Design review of a nanobody against a Neisseriaceae DUF2750 domain-containing protein

The target, a DUF2750 protein or one domain of it: MKQEQLNDPIYQQFITQVVQNQMVFTLQDEDESFAECPSESYSDDLGEPDTVYCFWHCADAARACQQEEWANYTLTEIQLADFMYENLISMDTAHHLVGVSFDADLFGIEVEPIELLADLLDEIKKCNLIDEFPDFDELQNYRHQWEKIVWQQQIIH

The starting nanobody: QVQLQESGGGSVQAGGSLKLSCAASGRTFSDLSVGWFRQAPGQDREFVATITSRGRTFYADSVKGRFTISRDNAKNTGYLQMNSLKPEDTAVYYCAANDGGFPLREQFADYWGQGTQVTVSS

The predicted pose of the binder on its target:
């Protein structure tokens, strides 16, 4: 996990725009599977790259990636509340990664679902939007449990 | 404190079904998140499914579409309906719970059952 990715202006734009619009964009196939690619940063114990599921802050950015293997994927809008609770929690549980704002050449930011969740929750709070998210306190508690574990592992090293 | 007791394990042929139960005692079940984990011999314990205190459900990819987690708060019991069972589903299944009511992960489990064996024959 790289701190410089979290400070990237493209990543920060995603956070700001997604919270402002309360909407995330993605590409889905006919089975409703999200557009995916292999991770550049993470691999399993057998050396196989972890799965990265891709999301965008606007329709035009997602549409630019509807080519080659994703040419027949459908552009889909997801409400931010559903993205956080349904998609990020599921990806965290399955040990999958989130691809943020990948361009047509598949360059973008890879982030762990829990880190993205934390940044989205912090932005929601900063923008005074907590009341619009009924699951905010539950997600905040979930995120804080993970932060305690990461803190303990870093201290032990 | 919460005590969890699993039941419903056993042996079944591939393609068959089992329903596991997790009975909770000791405090208000409706505030808990409940989950199931499984461990095959020589393998790490793996997540199977969780149901939050608010009734939202999450599944491992390997069981999605075949397993259904549910809860009955009046009976203080969680359930795991397992359909279309495969030999690779053979494991000890553990019920777990968390006081916080959020989706359960192994690291967040406050309470664990003793486990129930599920064996799926070819």
């Amino acid at each position: 996990m790289k701190q410089e990715q979290l400070n990237d202006p493209i990543y920060q734009q995603f956070i700001t725009q997604v919270v402002q619009n309360q909407m995330v964009f993605t590409l889905q196939d006919e089975d409703e599977s999200f557009a995916e690619c292999p991770s550049e940063s993470y691999s399993d114990d057998l050396g196989e790259p972890d799965t990265v599921y891709c999301f965008w802050h606007c329709a035009d950015a997602a549409r630019a990636c509807q080519q080659e293997e994703w040419a027949n994927y459908t552009l889909t809008e997801i409400q931010l509340a559903d993205f956080m609770y349904e998609n990020l929690i599921s990806m965290d549980t399955a040990h999958h990664l989130v691809g943020v704002s990948f361009d047509a050449d598949l360059f973008g930011i890879e982030v762990e679902p829990i880190e993205l969740l934390a940044d989205l929750l912090d932005e929601i709070k900063k923008c005074n939007l907590i009341d619009e998210f009924p699951d905010f306190d539950e997600l905040q508690n979930y995120r804080h449990q993970w932060e305690k574990i990461v803190w303990q592992q870093q201290i032990i090293h | 404190q919460v005590q969890l007791q699993e039941s419903g394990g056993g042996s079944v042929q591939a393609g068959g079904s089992l329903k596991l139960s997790c009975a909770a005692s000791g405090r208000t079940f409706s505030d808990l998140s409940v989950g199931w984990f499984r461990q095959a011999p020589g393998q790490d314990r793996e997540f199977v499914a969780t149901i939050t205190s608010r009734g939202r459900t999450f599944y491992a990819d390997s069981v999605k579409g075949r397993f259904t987690i549910s809860r009955d708060n009046a009976k203080n019991t969680g359930y795991l309906q397992m359909n279309s069972l495969k030999p690779e589903d053979t494991a000890v299944y553990y019920c777990a719970a968390n006081d916080g009511g959020f989706p359960l992960r192994e690291q967040f489990a406050d309470y664990w059952g003793q486990g129930t064996q599920v064996t799926v024959s070819s």

The site is mostly helical. The nanobody's CDR2 meets target Y85, E86, I89 and the loop residue D135, while framework F47 rests on target T93. CDR3 covers target I89, D92, T93 and the face running from E138 to I149. Numbering is sequential along each chain, not an antibody scheme.

All structures, and all judgments of whether binding rises, falls or holds, come from computation rather than measurement. Each step alters the working design, the best so far, and every swap is in the binder.

Step 1 makes G100N and Q107D in CDR3. Of the two, the starting design and the variant, the better predicted binder is the variant. N100 grazes target Q145, where glycine had no steady contact, and D107 lies against target I149 as glutamine did. Binder R105 loses packing against target D92 and W146, and binder D44 nears the like-charged target D45. These contacts hardly explain the gain. Both swaps are kept.

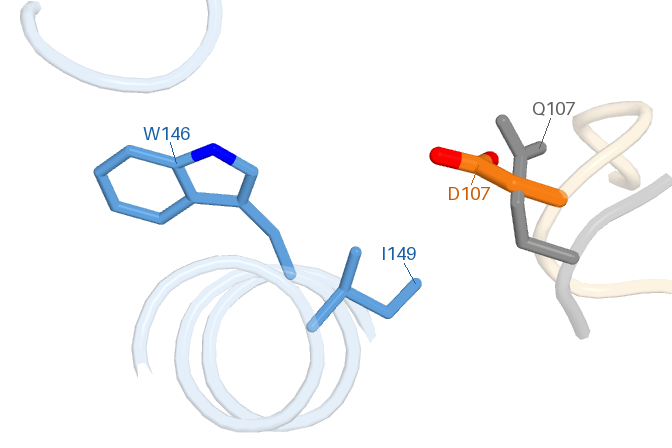
Q107D beside target W146 and I149, with the old side chain gray, the new one orange and target residues blue. Only one of the repeated predictions is pictured each time, with dashes for its possible hydrogen bonds; the text counts only contacts that most of the models share.

Step 2 tries P103R and D107W. As a result, much predicted affinity is lost. P103 sat against target I89 and Y142, and D107 against I149, but the variant cannot be placed reliably. A long, charged arginine may suit proline's hydrophobic seat poorly, though the bulky tryptophan could also be responsible.

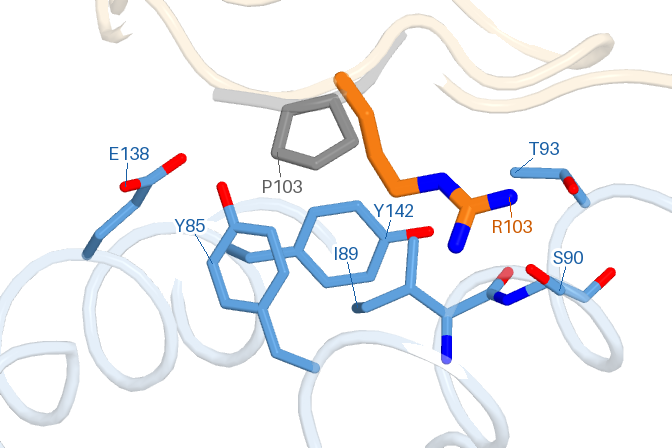
P103R laid onto the earlier pose, near target I89, E138 and Y142.

Step 3 makes V34M in CDR1 and G55D in CDR2. Our model suggests that the pair enhances recognition of the target. Neither position holds a steady target contact before or after, so any effect is presumably indirect, perhaps through loop shape. Both join the working design.

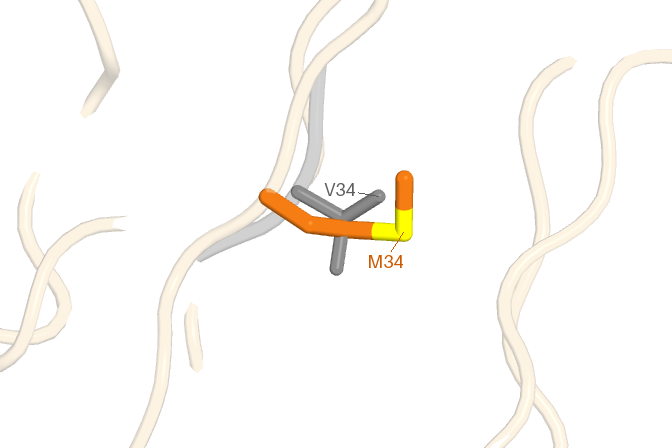
V34M, with no target residue close enough to draw.

Step 4 introduces R56K and L104N, which together are expected to weaken binding greatly. R56 leaned on target Y85 and formed salt bridges to E86 and D135; lysine keeps Y85 and E86 but loses D135. Where leucine only brushed target T93, N104 hydrogen-bonds to T93 and Y142. Binder F102 also shifts from target N141 and Q145 toward Y85 and I89. The lost bridge or the shifted loop may outweigh the new bonds.

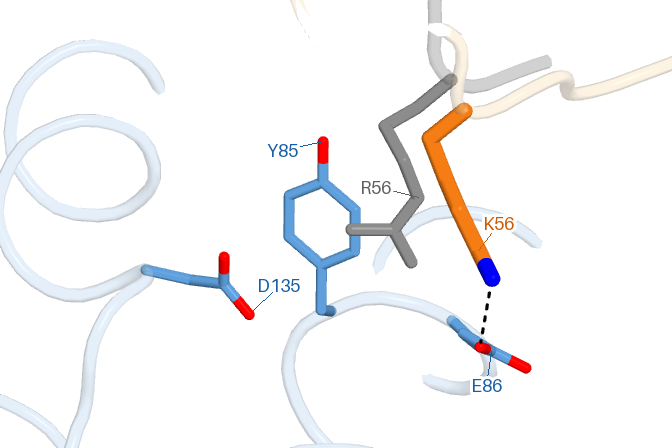
R56K with target Y85, E86 and D135.

Step 5 tests T52V and F58V. Between the working design and this variant, the working design is by far the better predicted binder. T52 lightly touched target Y85 and E138, and F58 covered Y85 and I89. No dependable pose emerges, possibly because valine is too short to replace the ring on that hydrophobic patch.

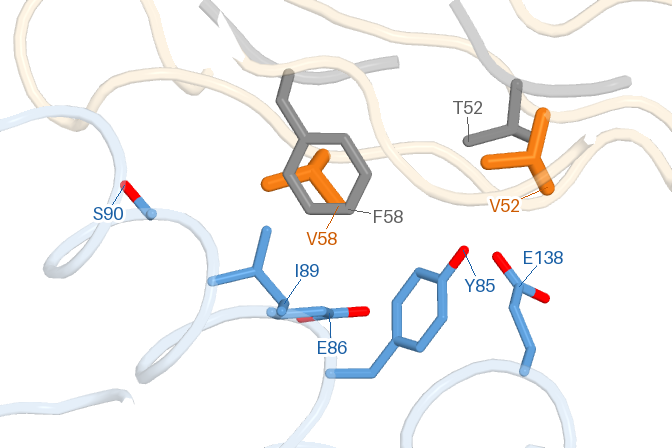
F58V and T52V near target Y85, I89 and E138.

Step 6 makes F102H alone, and predicted affinity is gained. Histidine keeps phenylalanine's contacts with target N141, Y142 and Q145 and gives up E138, while binder N98 gains a hydrogen bond to Q145. A smaller, polar ring plausibly suits a surface lined with amides. H102 is carried forward.

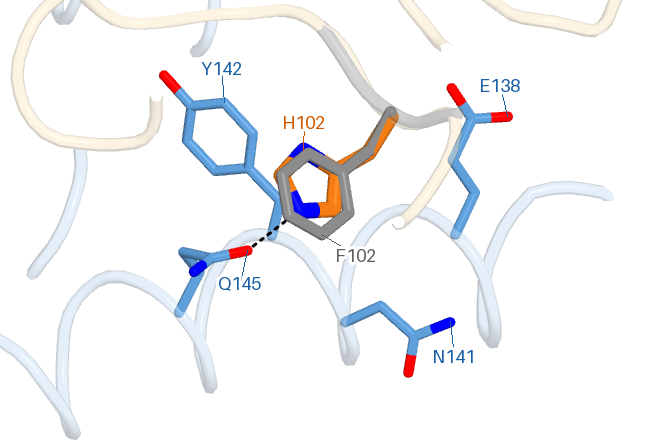
F102H among target E138, N141, Y142 and Q145.

Step 7 pairs R56S with F108R. Our model suggests that this severely hinders recognition. R56 held target Y85 and D135, and F108 nestled among Y142, Q145, W146 and I149. The variant has no trustworthy placement. Removing a salt bridge and putting charge on a largely hydrophobic patch could each be costly.

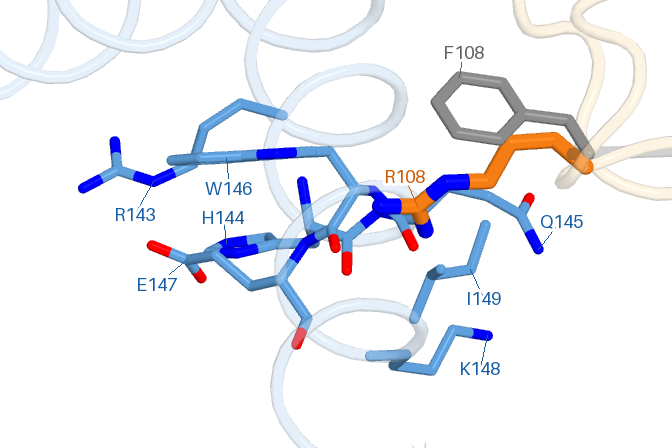
F108R laid onto the earlier pose, near target Q145, W146 and I149.

Step 8 brings in N100D and R105I, and is expected to weaken binding sharply. N100 only grazed target Q145, whereas R105 paired with D92 and lay along Y142. The new complex is too uncertain to read, but isoleucine cannot form that salt bridge, and aspartate adds negative charge near an acidic site.

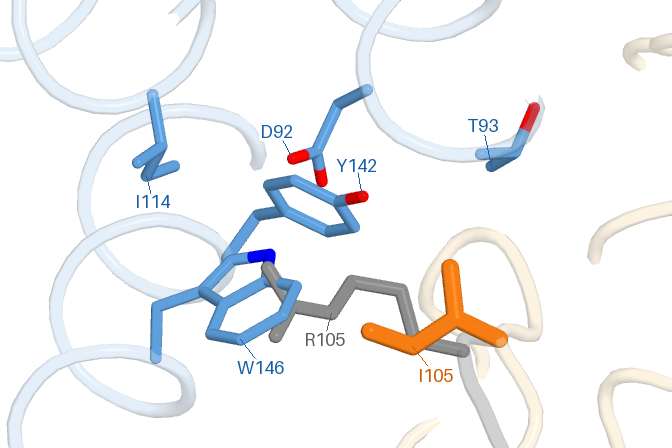
R105I near target D92, T93 and Y142.

Step 9 combines P103V with L104N. Of the two designs, the working one is predicted to bind far better. Valine loses proline's contacts with target I89, E138 and Y142, and N104 again hydrogen-bonds to T93 and Y142. Binder N100 and H102 gain hydrogen bonds too, but binder R54 loses its bridge to target D135 and binder N98 its bond to Q145. Added polar contacts apparently do not make up for these losses.

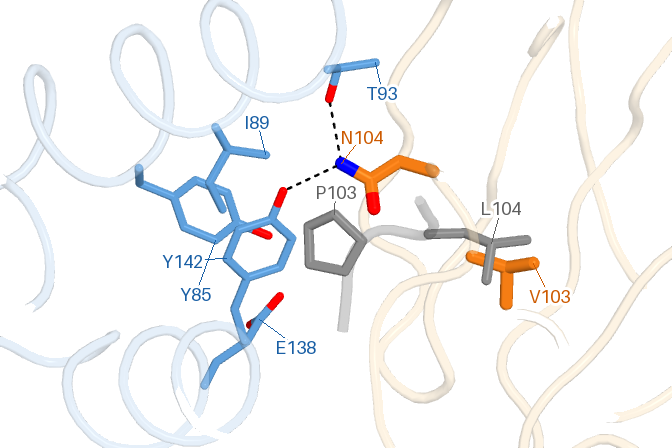
L104N and P103V near target I89, T93, E138 and Y142.

Step 10 makes D107G and F108A, at a large cost in predicted affinity. Both residues touched target I149, and F108 also met Y142, Q145 and W146. The variant finds no settled position, probably because so much contact surface is removed, though glycine may also loosen the loop.

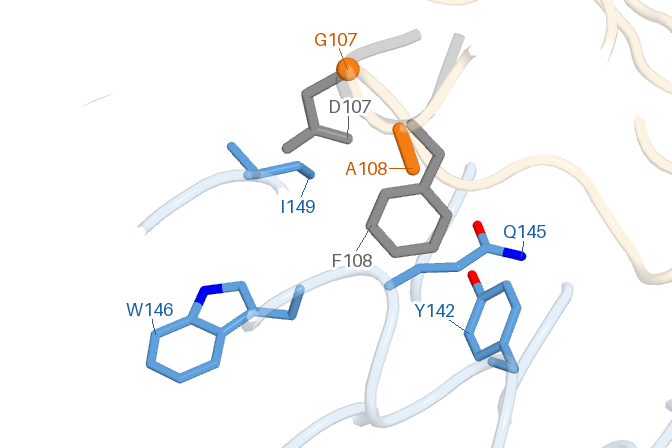
F108A and D107G facing target Y142, Q145, W146 and I149.

Step 11 tries T52F and P103N. Our model suggests that they strongly hinder recognition, and it leaves the pose unresolved. Phenylalanine may crowd the spot where threonine skimmed target Y85 and E138, while asparagine lacks the rigid, nonpolar ring that proline set against target I89 and Y142.

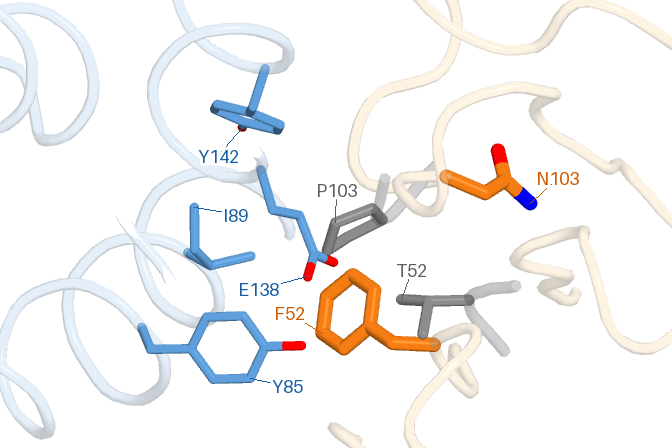
P103N and T52F near target Y85, I89, E138 and Y142.

Step 12 introduces R56M and R105H, which are expected to weaken binding greatly. The arginines bridged to target D135 and D92 respectively, and no reliable pose remains without them. Methionine is uncharged and histidine shorter and mostly neutral, so both bridges are probably forfeited.

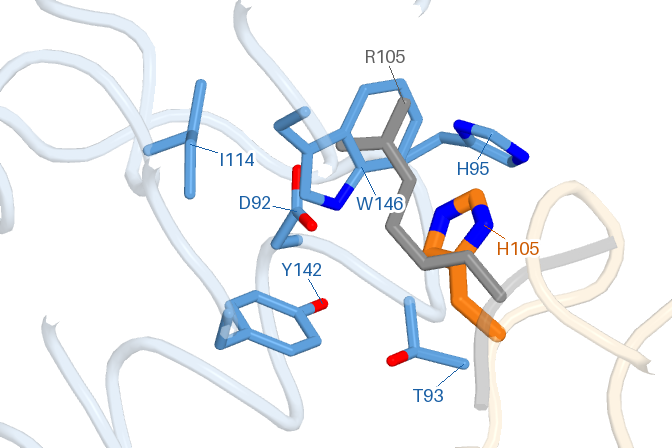
R105H near target D92, T93 and Y142.

Step 13 makes S53Y and H102F. Against this variant, the working design is much the better predicted binder. S53 had no steady target contact, and H102 lay against target N141, Y142 and Q145. The variant's placement is uncertain. Since earlier designs docked with F102, the bulky tyrosine may be adding to the cost of undoing step 6.

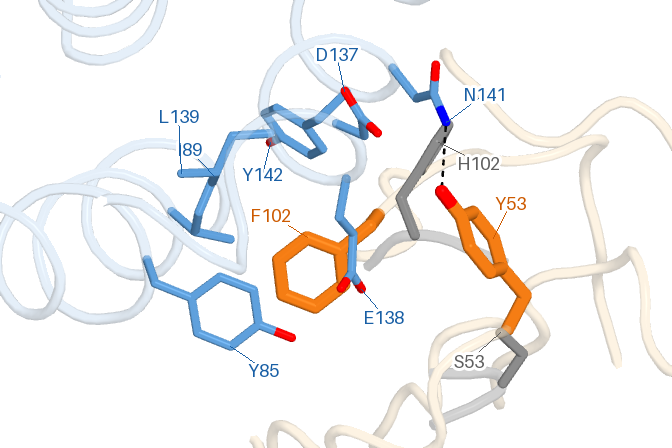
H102F and S53Y near target E138, N141 and Y142.

Step 14 tests F108E alone. As a result, predicted affinity falls steeply and no credible pose is found. Glutamate replaces the ring that sat among target Y142, Q145, W146 and I149. Taken with the arginine and alanine variants, this isolated swap suggests that the patch needs a large nonpolar partner.

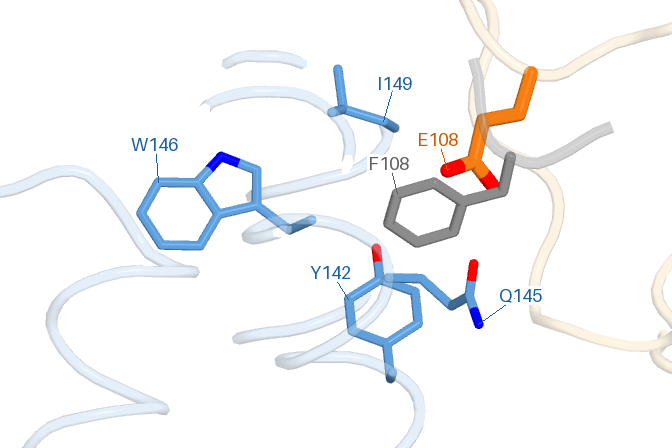
F108E facing target Y142, Q145, W146 and I149.

Step 15 pairs F58M with G101N. Our model suggests that recognition suffers badly. Methionine keeps target I89 but loses Y85, which binder P103 now touches. N101 presses on target E138, which glycine only skimmed, and makes a backbone hydrogen bond to N141. As with valine, losing the ring at 58 may matter, though replacing a flexible glycine could also strain CDR3.

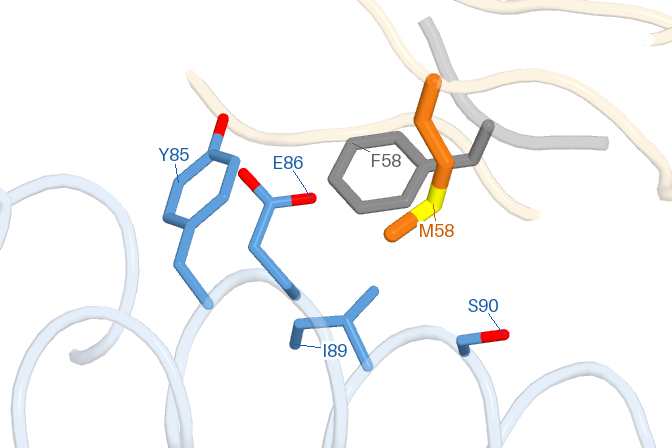
F58M beside target Y85, E86, I89 and S90.

Step 16 makes R54K and N98Y, a pair expected to weaken binding severely. In the working design, R54 bridges target D135 and E138, and N98 hydrogen-bonds to Q145. The variant cannot be positioned with confidence. Lysine may span two acids less well than arginine, and tyrosine may be too large for asparagine's place.

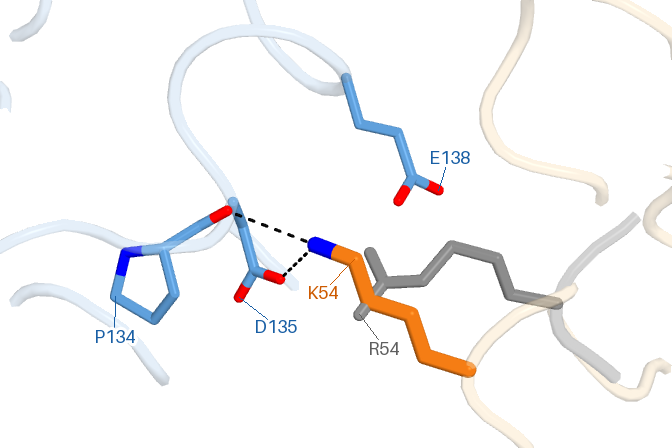
R54K near target P134, D135 and E138.

Step 17 tries N100H and L104P. The working design is the far better predicted binder of the two, and the variant's pose is indeterminate. N100 and L104 only brushed target Q145 and T93 respectively, so lost contacts explain little. A second proline directly after P103 may distort the loop.

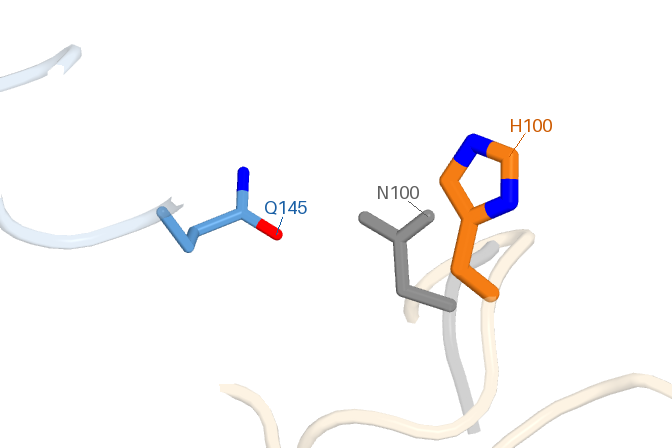
N100H laid onto the earlier pose, near target Q145.

The best design overall is the one from step 6, carrying V34M, G55D, G100N, F102H and Q107D. It is predicted to bind far better than the start, with a moderately confident interface.

Its sequence: QVQLQESGGGSVQAGGSLKLSCAASGRTFSDLSMGWFRQAPGQDREFVATITSRDRTFYADSVKGRFTISRDNAKNTGYLQMNSLKPEDTAVYYCAANDNGHPLREDFADYWGQGTQVTVSS

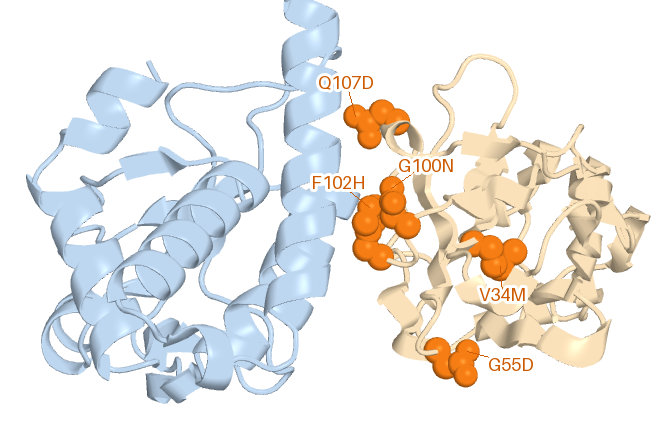
The final complex, target pale blue and binder pale orange, with side chains that differ from the start as orange spheres.

The predictions favor a binder that covers the target's hydrophobic patches with rings and meets its acids with arginines. The rings are F108 against target Y142, W146 and I149, F58 against Y85 and I89, and P103 between I89 and Y142. The arginines are R54 toward target D135 and E138, R56 toward D135, and R105 toward D92. Near target N141 and Q145, the predictions prefer histidine to phenylalanine at 102, with binder N98 supplying a hydrogen bond.

They argue against charged or small residues at 108, replacing the arginines even with lysine, and trading ring contacts or salt bridges for extra hydrogen bonds. Only F102H and F108E were tested alone, so the other preferences are inferences from paired swaps.